The target is a fumarylacetoacetase-like C-terminal domain-containing protein from Pseudomonadota.

Target sequence: MYRQDRQIHLHRLNYSDHAEETGGTVPPEPIIFAKFNSAICGPNDNVVIPRNSTKTDWEVELGVVISKPAKYVDQQNALDHVAGYCVINDVSEREFQIKRSGQWVKGKSCDTFGPTGPWLVTPDEVGDPQDLDLWLEVDGKRFQDGNTKTMVYRVEYLIHYLSQFFSLNTGDVISTGTPPGVGMGQKPEPIYLRPGQTMRLGIENLGIQTQHVVAEE

Starting minibinder: MKKIGKYRVYLDIYDEDDGVRIISIKVVYDDDDEDLAREWNLRTKAGSKSDIEKKIEILIRLAKARLNR

Backbone model:
């Protein structure tokens, strides 16, 4: 039995400071992808490094949970379709994502690559979703330390934009991109996850995830 | 446990420090094993009965939608 919820993810270039860090530019429209439902898991489940892989990477992201169907929604009404917000770790295997015929789904949808939670927090208690600190640590070292204020395509725009192409349904999750500090972007050279490490990540008022990193058996 | 159509709904409310509550909902379809359950946890500082009930209704709607699809 497969999970029914979809995760619709934005490219990490949705944060202006991330784009500047990597020498890229913000795209003229959102770049999106989906994770298969089989990747979605609990906020504290182990993250499993796939067999024959060495480039598993982290991405802390603000998740937006849809409350009711949205299709052809105007931007001014878009936030009426938000049930709440949560933390997402957009775990990625960079070799599978980029070097295996350029089909991102291979690296984005590995089992356990979609930790979600721990909490849903309703809009009335989040305050401004475009002014939340977010962070990620591996073995106590802080790699990501950003704020949603640098997000270029904001939550209301994303709901409006996506609803022009397909319906957003109750329970769907929009994951809105990640700030600077992913492992692939580290200097002097990329840093990737290894078995035995622990990730901790969080977003202001939305709680904390903890994942132990293990190897596929 | 409460049944809503073919869904078994389990609701727990946990109090934490500083007036924070966690409202946990666990939903299982029909006779499915509880290992197949879907869980939503909502964190709230809401104190009024009507606000809490409104948030529970949101969780129930999300749980039904997840398992109806």
């Amino acid at each position: 039995m497969y999970r029914q919820d979809r995760q619709i993810h934005l490219h990490r270039l949705n944060y202006s400071d991330h784009a500047e860090e990597t020498g890229g530019t913000v795209p003229p429209e959102p770049i999106i992808f989906a994770k298969f439902n089989s990747a979605i898991c609990g906020p504290n489940d182990n993250v499993v490094i796939p067999r024959n892989s060495t480039k598993t990477d982290w991405e802390v992201e603000l998740g937006v949970v849809i409350s009711k169907p949205a299709k052809y929604v105007d931007q001014q009404n878009a936030l009426d379709h938000v049930a709440g917000y949560c933390v997402i770790n957009d775990v990625s295997e960079r070799e599978f994502q980029i070097k295996r015929s350029g089909q991102w789904v291979k690296g984005k949808s590995c089992d356990t690559f979609g930790p979600t939670g721990p909490w849903l927090v309703t809009p009335d208690e989040v305050g401004d979703p475009q002014d939340l600190d977010l962070w990620l640590e591996v073995d106590g070292k802080r790699f990501q330390d950003g704020n949603t204020k640098t997000m270029v395509y904001r939550v209301e725009y994303l709901i409006h934009y996506l609803s022009q192409f397909f319906s957003l349904n109750t329970g769907d999750v929009i994951s809105t991109g990640t700030p600077p500090g992913v492992g692939m972007g580290q200097k002097p050279e990329p840093i990737y996850l290894r078995p035995g490490q622990t990730m901790r990540l969080g977003i202001e008022n939305l709680g904390i995830q903890t994942q132990h990193v293990v190897a596929e058996e | 446990m409460k049944k809503i159509g073919k869904y078994r709904v389990y609701l727990d409310i946990y109090d934490e420090d500083d007036g924070v509550r966690i409202i946990s909902i666990k939903v299982v379809y029909d006779d499915d094993d509880e290992d197949l359950a879907r869980e939503w946890n909502l964190r709230t500082k809401a104190g009024s009965k009507s606000d809490i009930e409104k948030k529970i209704e949101i969780l129930i709607r999300l749980a039904k939608a997840r398992l109806n699809r």

All structures and outcomes here come from computed predictions, with nothing measured.

## Step 1: Positions 40 and 42

The binder's fourth strand takes W to Y at position 40 and L to W at position 42. Both original side chains rest on target L120, and W40 also meets target V65. In this variant, the predicted interaction is greatly weakened relative to the start.

No reliable pose emerges. Shrinking one hydrophobic side chain while enlarging the other may spoil the fit around target L120. The starting design stays.

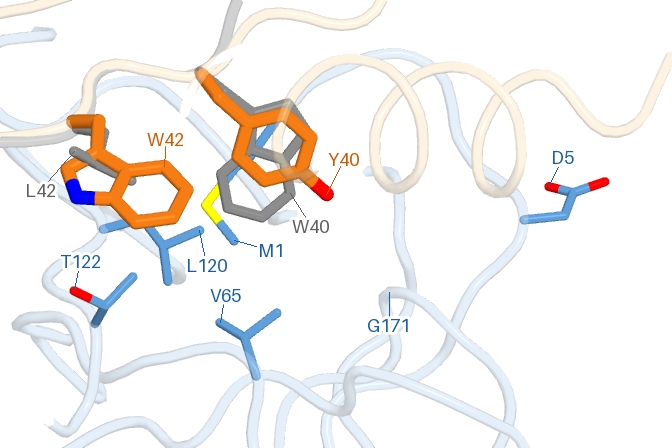
W40Y and L42W near target V65, L120 and T122, with old side chains gray, new ones orange and target residues blue. In every panel, a dashed line is a polar contact in that particular model; some don't hold up in repeat predictions, and the text doesn't count them.

## Step 2: Positions 44 and 58

Next come T to S at position 44 and I to S at position 58. T44 hydrogen-bonds to target E125, while I58, on the helix, only grazes target A83 and T122. The prediction calls for much weaker binding, and the pair is dropped.

The binder cannot be placed confidently. Since I58 contributes little contact, serine there may instead undermine the binder's own packing, though either mutation could be responsible.

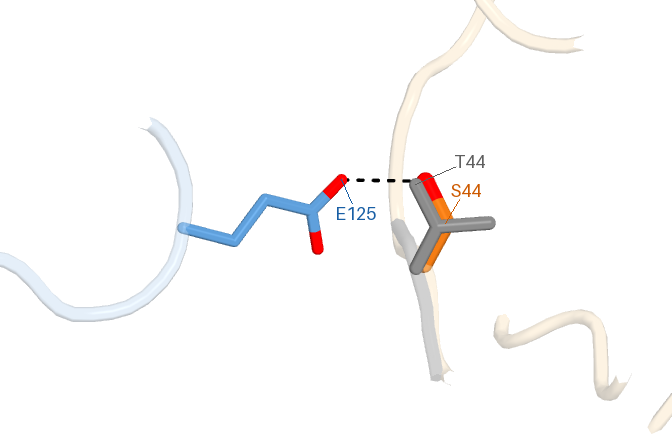
T44S beside target E125.

## Step 3: Positions 42 and 44

L to Y at position 42 and T to N at position 44 replace the residues contacting target L120 and E125, respectively. This form is expected to grip the target less tightly than the starting design, which remains in place.

The pose is uncertain. Both replacements are larger, and may fit poorly where the strand lies against the target.

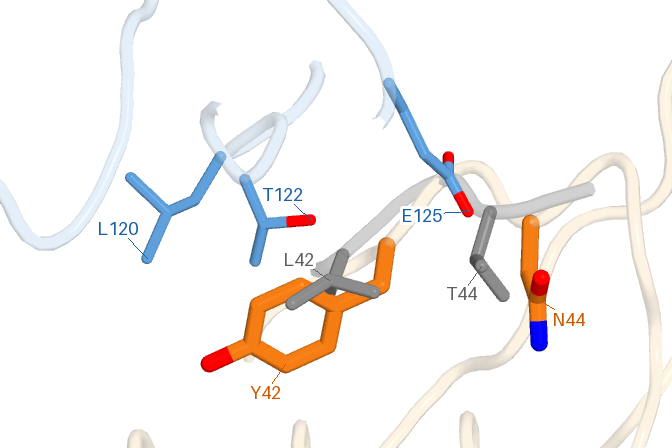
L42Y and T44N with target L120, T122 and E125.

## Step 4: Positions 46 and 69

The mutations are A to S at position 46, a loop residue brushing target E125, and R to H at position 69, where there is a backbone hydrogen bond to target Q4. Predicted binding is sharply up, making this the best design so far.

The pose shifts. S46 still only brushes the target, and H69 finds no lasting partner. Binder K55 gains packing against target T122, while binder R66 loses its packing and salt bridge with target D5. The new seating may help, but these contacts do not readily explain so large a gain.

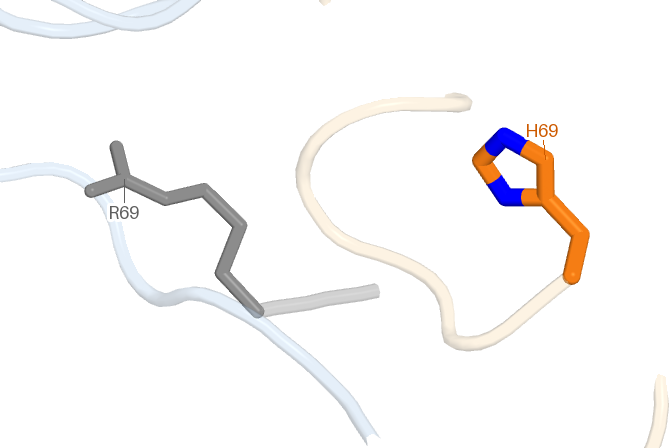
R69H, with the old binder laid onto the new pose and no target residue near enough to draw.

## Step 5: Positions 55 and 62

The helix takes K to E at position 55 and L to N at position 62. K55 lies against target T122, hydrogen-bonds to it, and forms salt bridges with target D124 and E125. L62 rests on target V65. Modeling suggests that the binder loses much of its affinity, so the step 4 design stands.

There is no dependable pose. Plausibly, glutamate is repelled by the target's acidic pair, and asparagine is too polar for its valine.

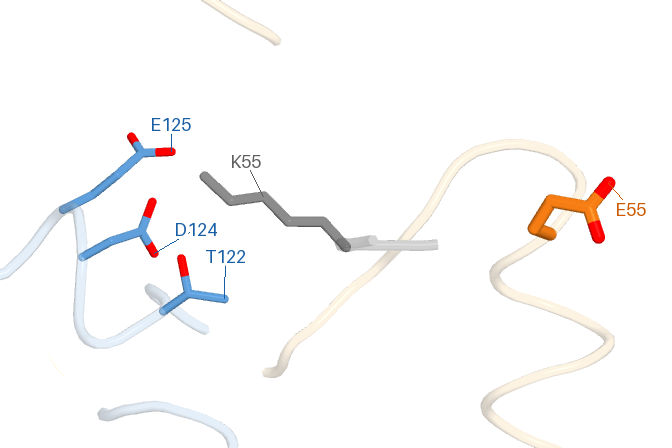
K55E laid onto the earlier pose, beside target T122, D124 and E125.

## Step 6: Positions 42 and 43

Here we have L to F at position 42 and R to Q at position 43. L42 now touches target T122, while R43 lies along target W119 and pairs backbone to backbone with target L120. Set against the best design so far, this is a far weaker predicted binder, and it is discarded.

The model finds no convincing placement. The ring may crowd the paired backbones, and glutamine may cover the tryptophan less well.

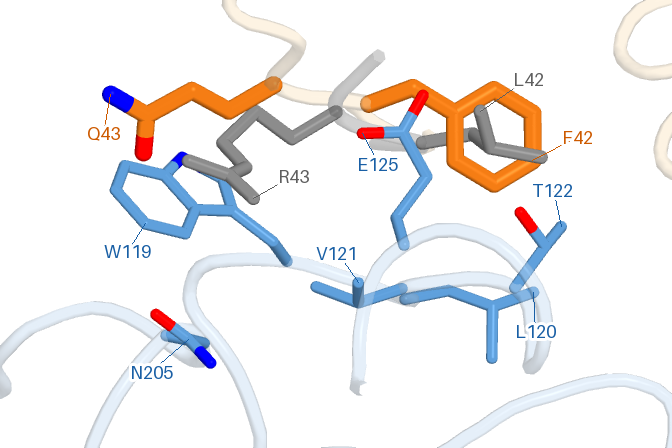
L42F and R43Q near target W119, L120 and T122.

## Step 7: Positions 53 and 66

E to K at position 53 accompanies R to Y at position 66. E53 has no stable target contact, and R66 only skims target R3, Q4 and D5. In this variant, the computed interaction is strengthened, and both mutations carry forward.

Binder Y66 and H69 now settle against target Q4, although binder W40 loses its packing with target V65. Tyrosine may give the glutamine a broad face to lean on. K53 makes no steady contact, but the charge reversal could also contribute.

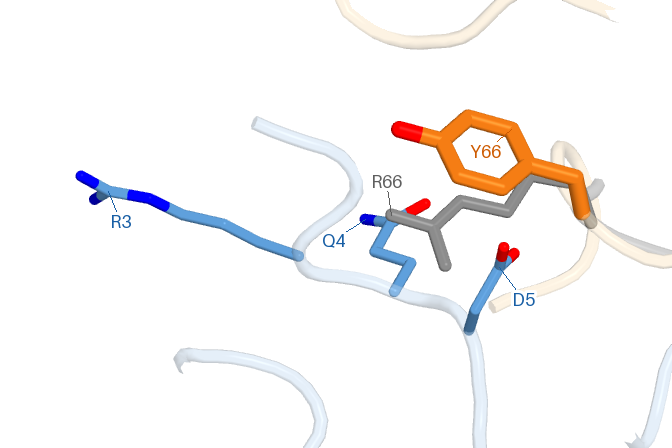
R66Y with target R3, Q4 and D5.

## Step 8: Positions 43 and 59

This step makes R to E at position 43 and L to W at position 59. Besides its backbone pairing, R43 currently touches target W119 and V121 and hydrogen-bonds to the backbone of target N205. L59 just reaches target L120. The predicted call is greatly reduced binding, so the step 7 design stays.

No trustworthy pose results. Glutamate cannot donate arginine's side-chain hydrogen bond and may be repelled by nearby target E125, while tryptophan may be too bulky.

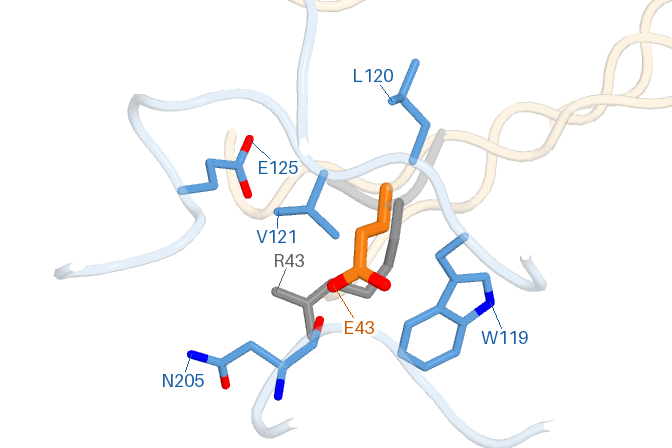
R43E laid onto the earlier pose, near target W119, V121, E125 and N205.

## Step 9: Positions 38 and 69

Now come R to L at position 38 and H to R at position 69. R38 lies against target Y2 and D5, forming a salt bridge with the latter, and H69 leans on target Q4. This form is predicted to grip more tightly and becomes the best design so far.

L38 only grazes target Q4, and R69 target D5. Binder W40, however, gains packing against target V65, C86 and L120. Loosening contacts near the target's N terminus may let the tryptophan seat better, though neither mutation is tested alone.

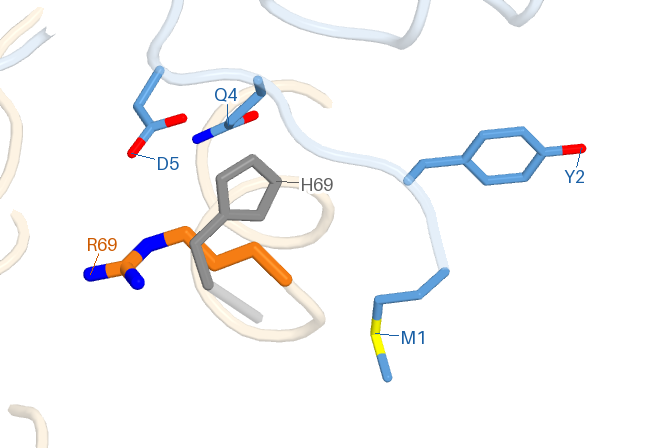
H69R near target M1, Y2, Q4 and D5.

## Step 10: Positions 40 and 44

The mutations are W to F at position 40 and T to V at position 44. W40 nestles among target V65, C86, T116, L120 and V173, and T44 hydrogen-bonds to target E125. Computed binding is far down against the best design so far, and neither is kept.

F40 holds no steady contact, presumably lacking tryptophan's reach, and V44 has no hydroxyl for the hydrogen bond. New contacts from binder R43 and L62 apparently cannot compensate.

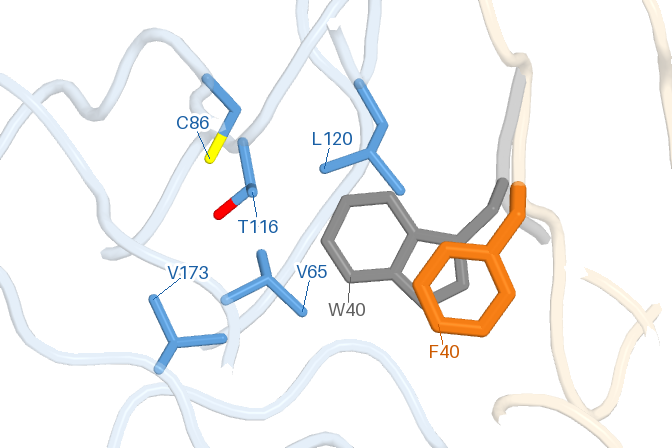
W40F with target V65, C86, T116, L120 and V173.

## Step 11: Positions 22 and 59

I to T at position 22 comes with L to M at position 59. I22, on the third strand, touches target W119, while L59 skims target L120. Modeling suggests that the binder retains about the same affinity, and the step 9 design stays.

T22 loses the tryptophan contact, M59 remains marginal, and binder N41, L42 and L62 each shed some packing. Those particular contacts seem dispensable here.

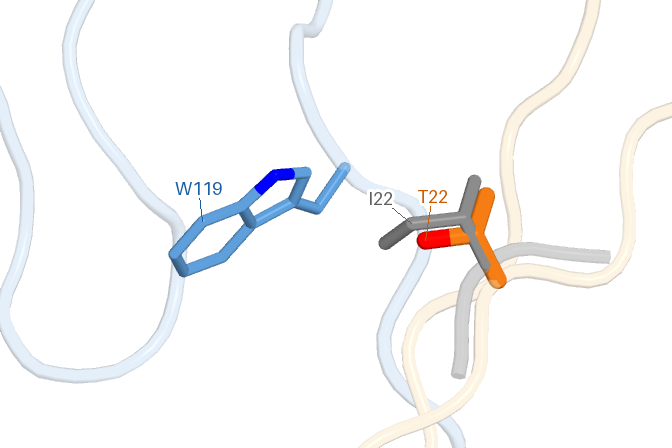
I22T beside target W119.

## Step 12: Positions 61 and 65

The helix takes R to V at position 61 and A to L at position 65. R61 hydrogen-bonds to the backbone of target S67, and A65 sits against target T170. Compared with the best design so far, this is a much weaker predicted binder, and it is set aside.

Both new residues make only glancing contact. Valine cannot supply the hydrogen bond, and leucine may be too large to sit where alanine does.

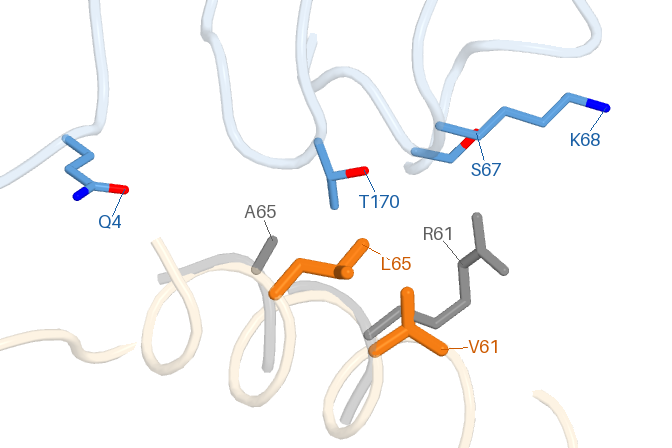
R61V and A65L near target S67, K68 and T170.

## Step 13: Positions 22 and 55

I to V at position 22 shortens the side chain touching target W119, and K to E at position 55 replaces the partner of target T122, D124 and E125. In this variant, the modeled interaction is greatly weakened, and the pair is dropped.

The binder adopts a different pose, with the salt bridges gone and V22 making no lasting contact. Since position 22 tolerates threonine and step 5 shares this charge reversal, repulsion of binder E55 is the likelier cause.

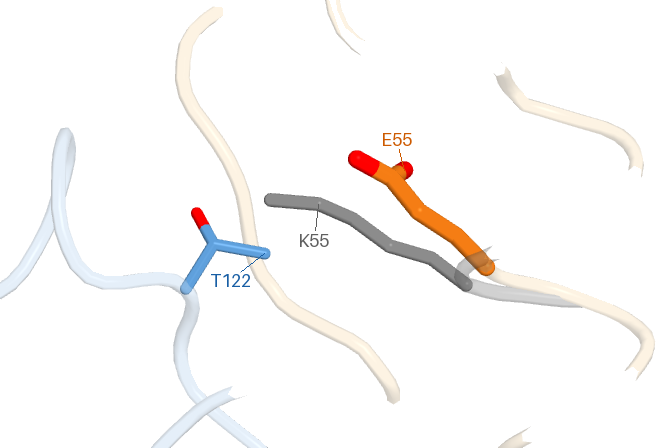
K55E near target T122, with the old binder laid onto the new pose.

## Step 14: Positions 41 and 43

Next are N to V at position 41 and R to F at position 43. Both original residues touch target W119 and pair with the backbone of target L120. The prediction is reduced binding, so neither carries forward.

The backbone bonds survive, and F43 contacts target W119 and V121. However, V41 leaves that tryptophan, and binder W40 loses target C86. A beta-branched neighbor may disturb how W40 sits.

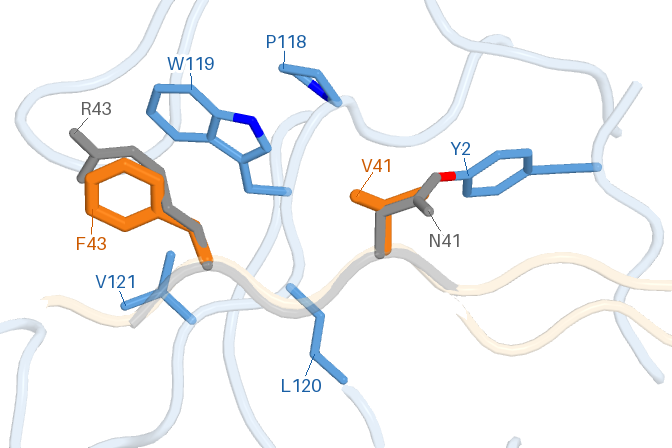
N41V and R43F with target W119, L120 and V121.

## Step 15: Positions 41 and 69

N to I at position 41 is paired with R to F at position 69. N41 meets target W119 and L120, while R69 only brushes target D5. This form is expected to hold the target less tightly, and is not kept.

I41 retains only the backbone bond, and F69 has no stable partner. Binder I22, W40 and L42 lose their packing with target W119, C86 and T122, respectively. The echo of step 14 suggests that branching at position 41 is unfavorable.

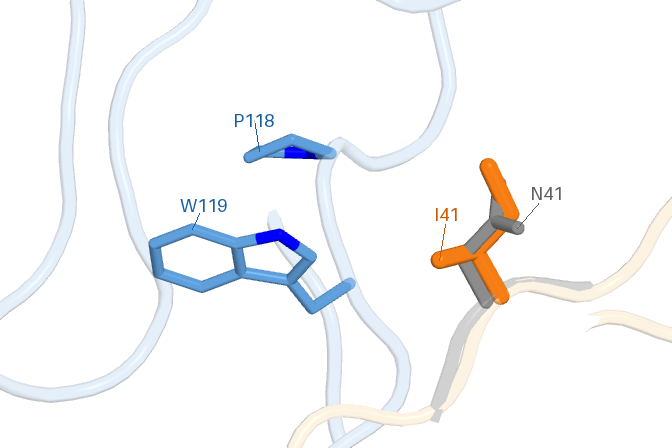
N41I near target P118 and W119.

## Step 16: Positions 43 and 65

The mutations are R to L at position 43 and A to L at position 65. R43 engages target W119 and L120, and A65 rests on target T170. Predicted binding is down against the best design so far, which stands.

L43 preserves both the packing and the backbone bond, whereas L65 leaves target T170 and merely grazes target D5. As in step 12, bulk at position 65 is suspect, though losing arginine's charge may also matter.

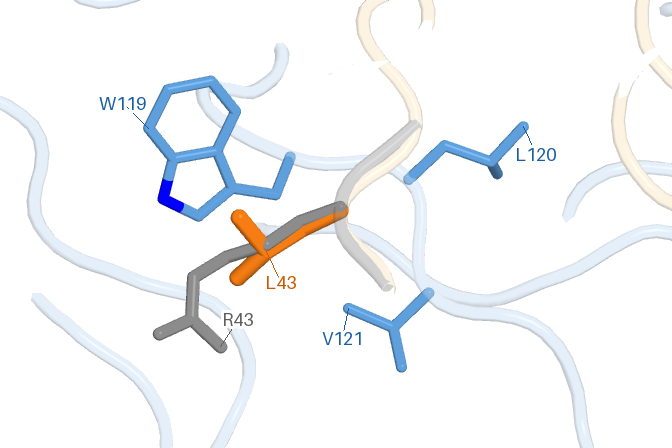
R43L with target W119, L120 and V121.

## The resulting design

The overall best is the step 9 design, predicted to bind far better than the start, with a confidently modeled interface. It carries R to L at position 38, A to S at position 46, E to K at position 53 and R to Y at position 66. Position 69 is back to arginine.

Final sequence: MKKIGKYRVYLDIYDEDDGVRIISIKVVYDDDDEDLALEWNLRTKSGSKSDIKKKIEILIRLAKAYLNR

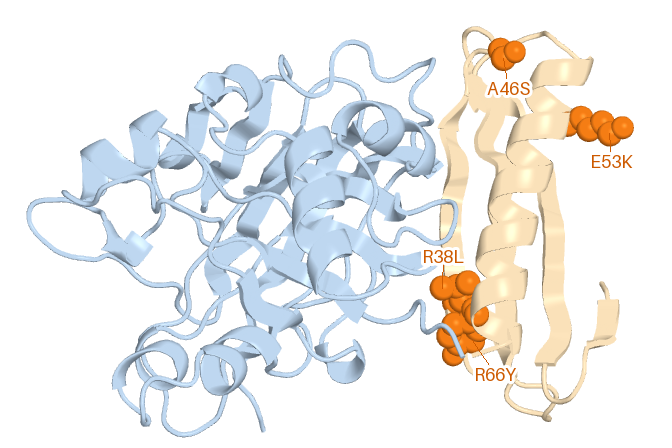
The final complex, with the target pale blue, the binder pale orange and side chains that differ from the start as orange spheres.

## What this target wants

The predictions favor a binder strand whose positions 41 and 43 pair with the backbone of target L120. Along it, they prefer tryptophan at 40 for the hydrophobic site around target V65 and C86, leucine at 42, asparagine at 41 and arginine at 43 against target W119, and threonine at 44 for target E125. On the helix, they favor lysine at 55 facing target D124 and E125, a long hydrogen-bond donor at 61, a hydrophobic side chain at 62 and a small one at 65.

Because mutations come in pairs, these individual preferences are inferences. The predicted gains all come from changes outside this core. Within it, the predictions argue against smaller rings at binder position 40, beta-branching at 41, aromatics at 42, acids at 43 or 55, and bulk at 65.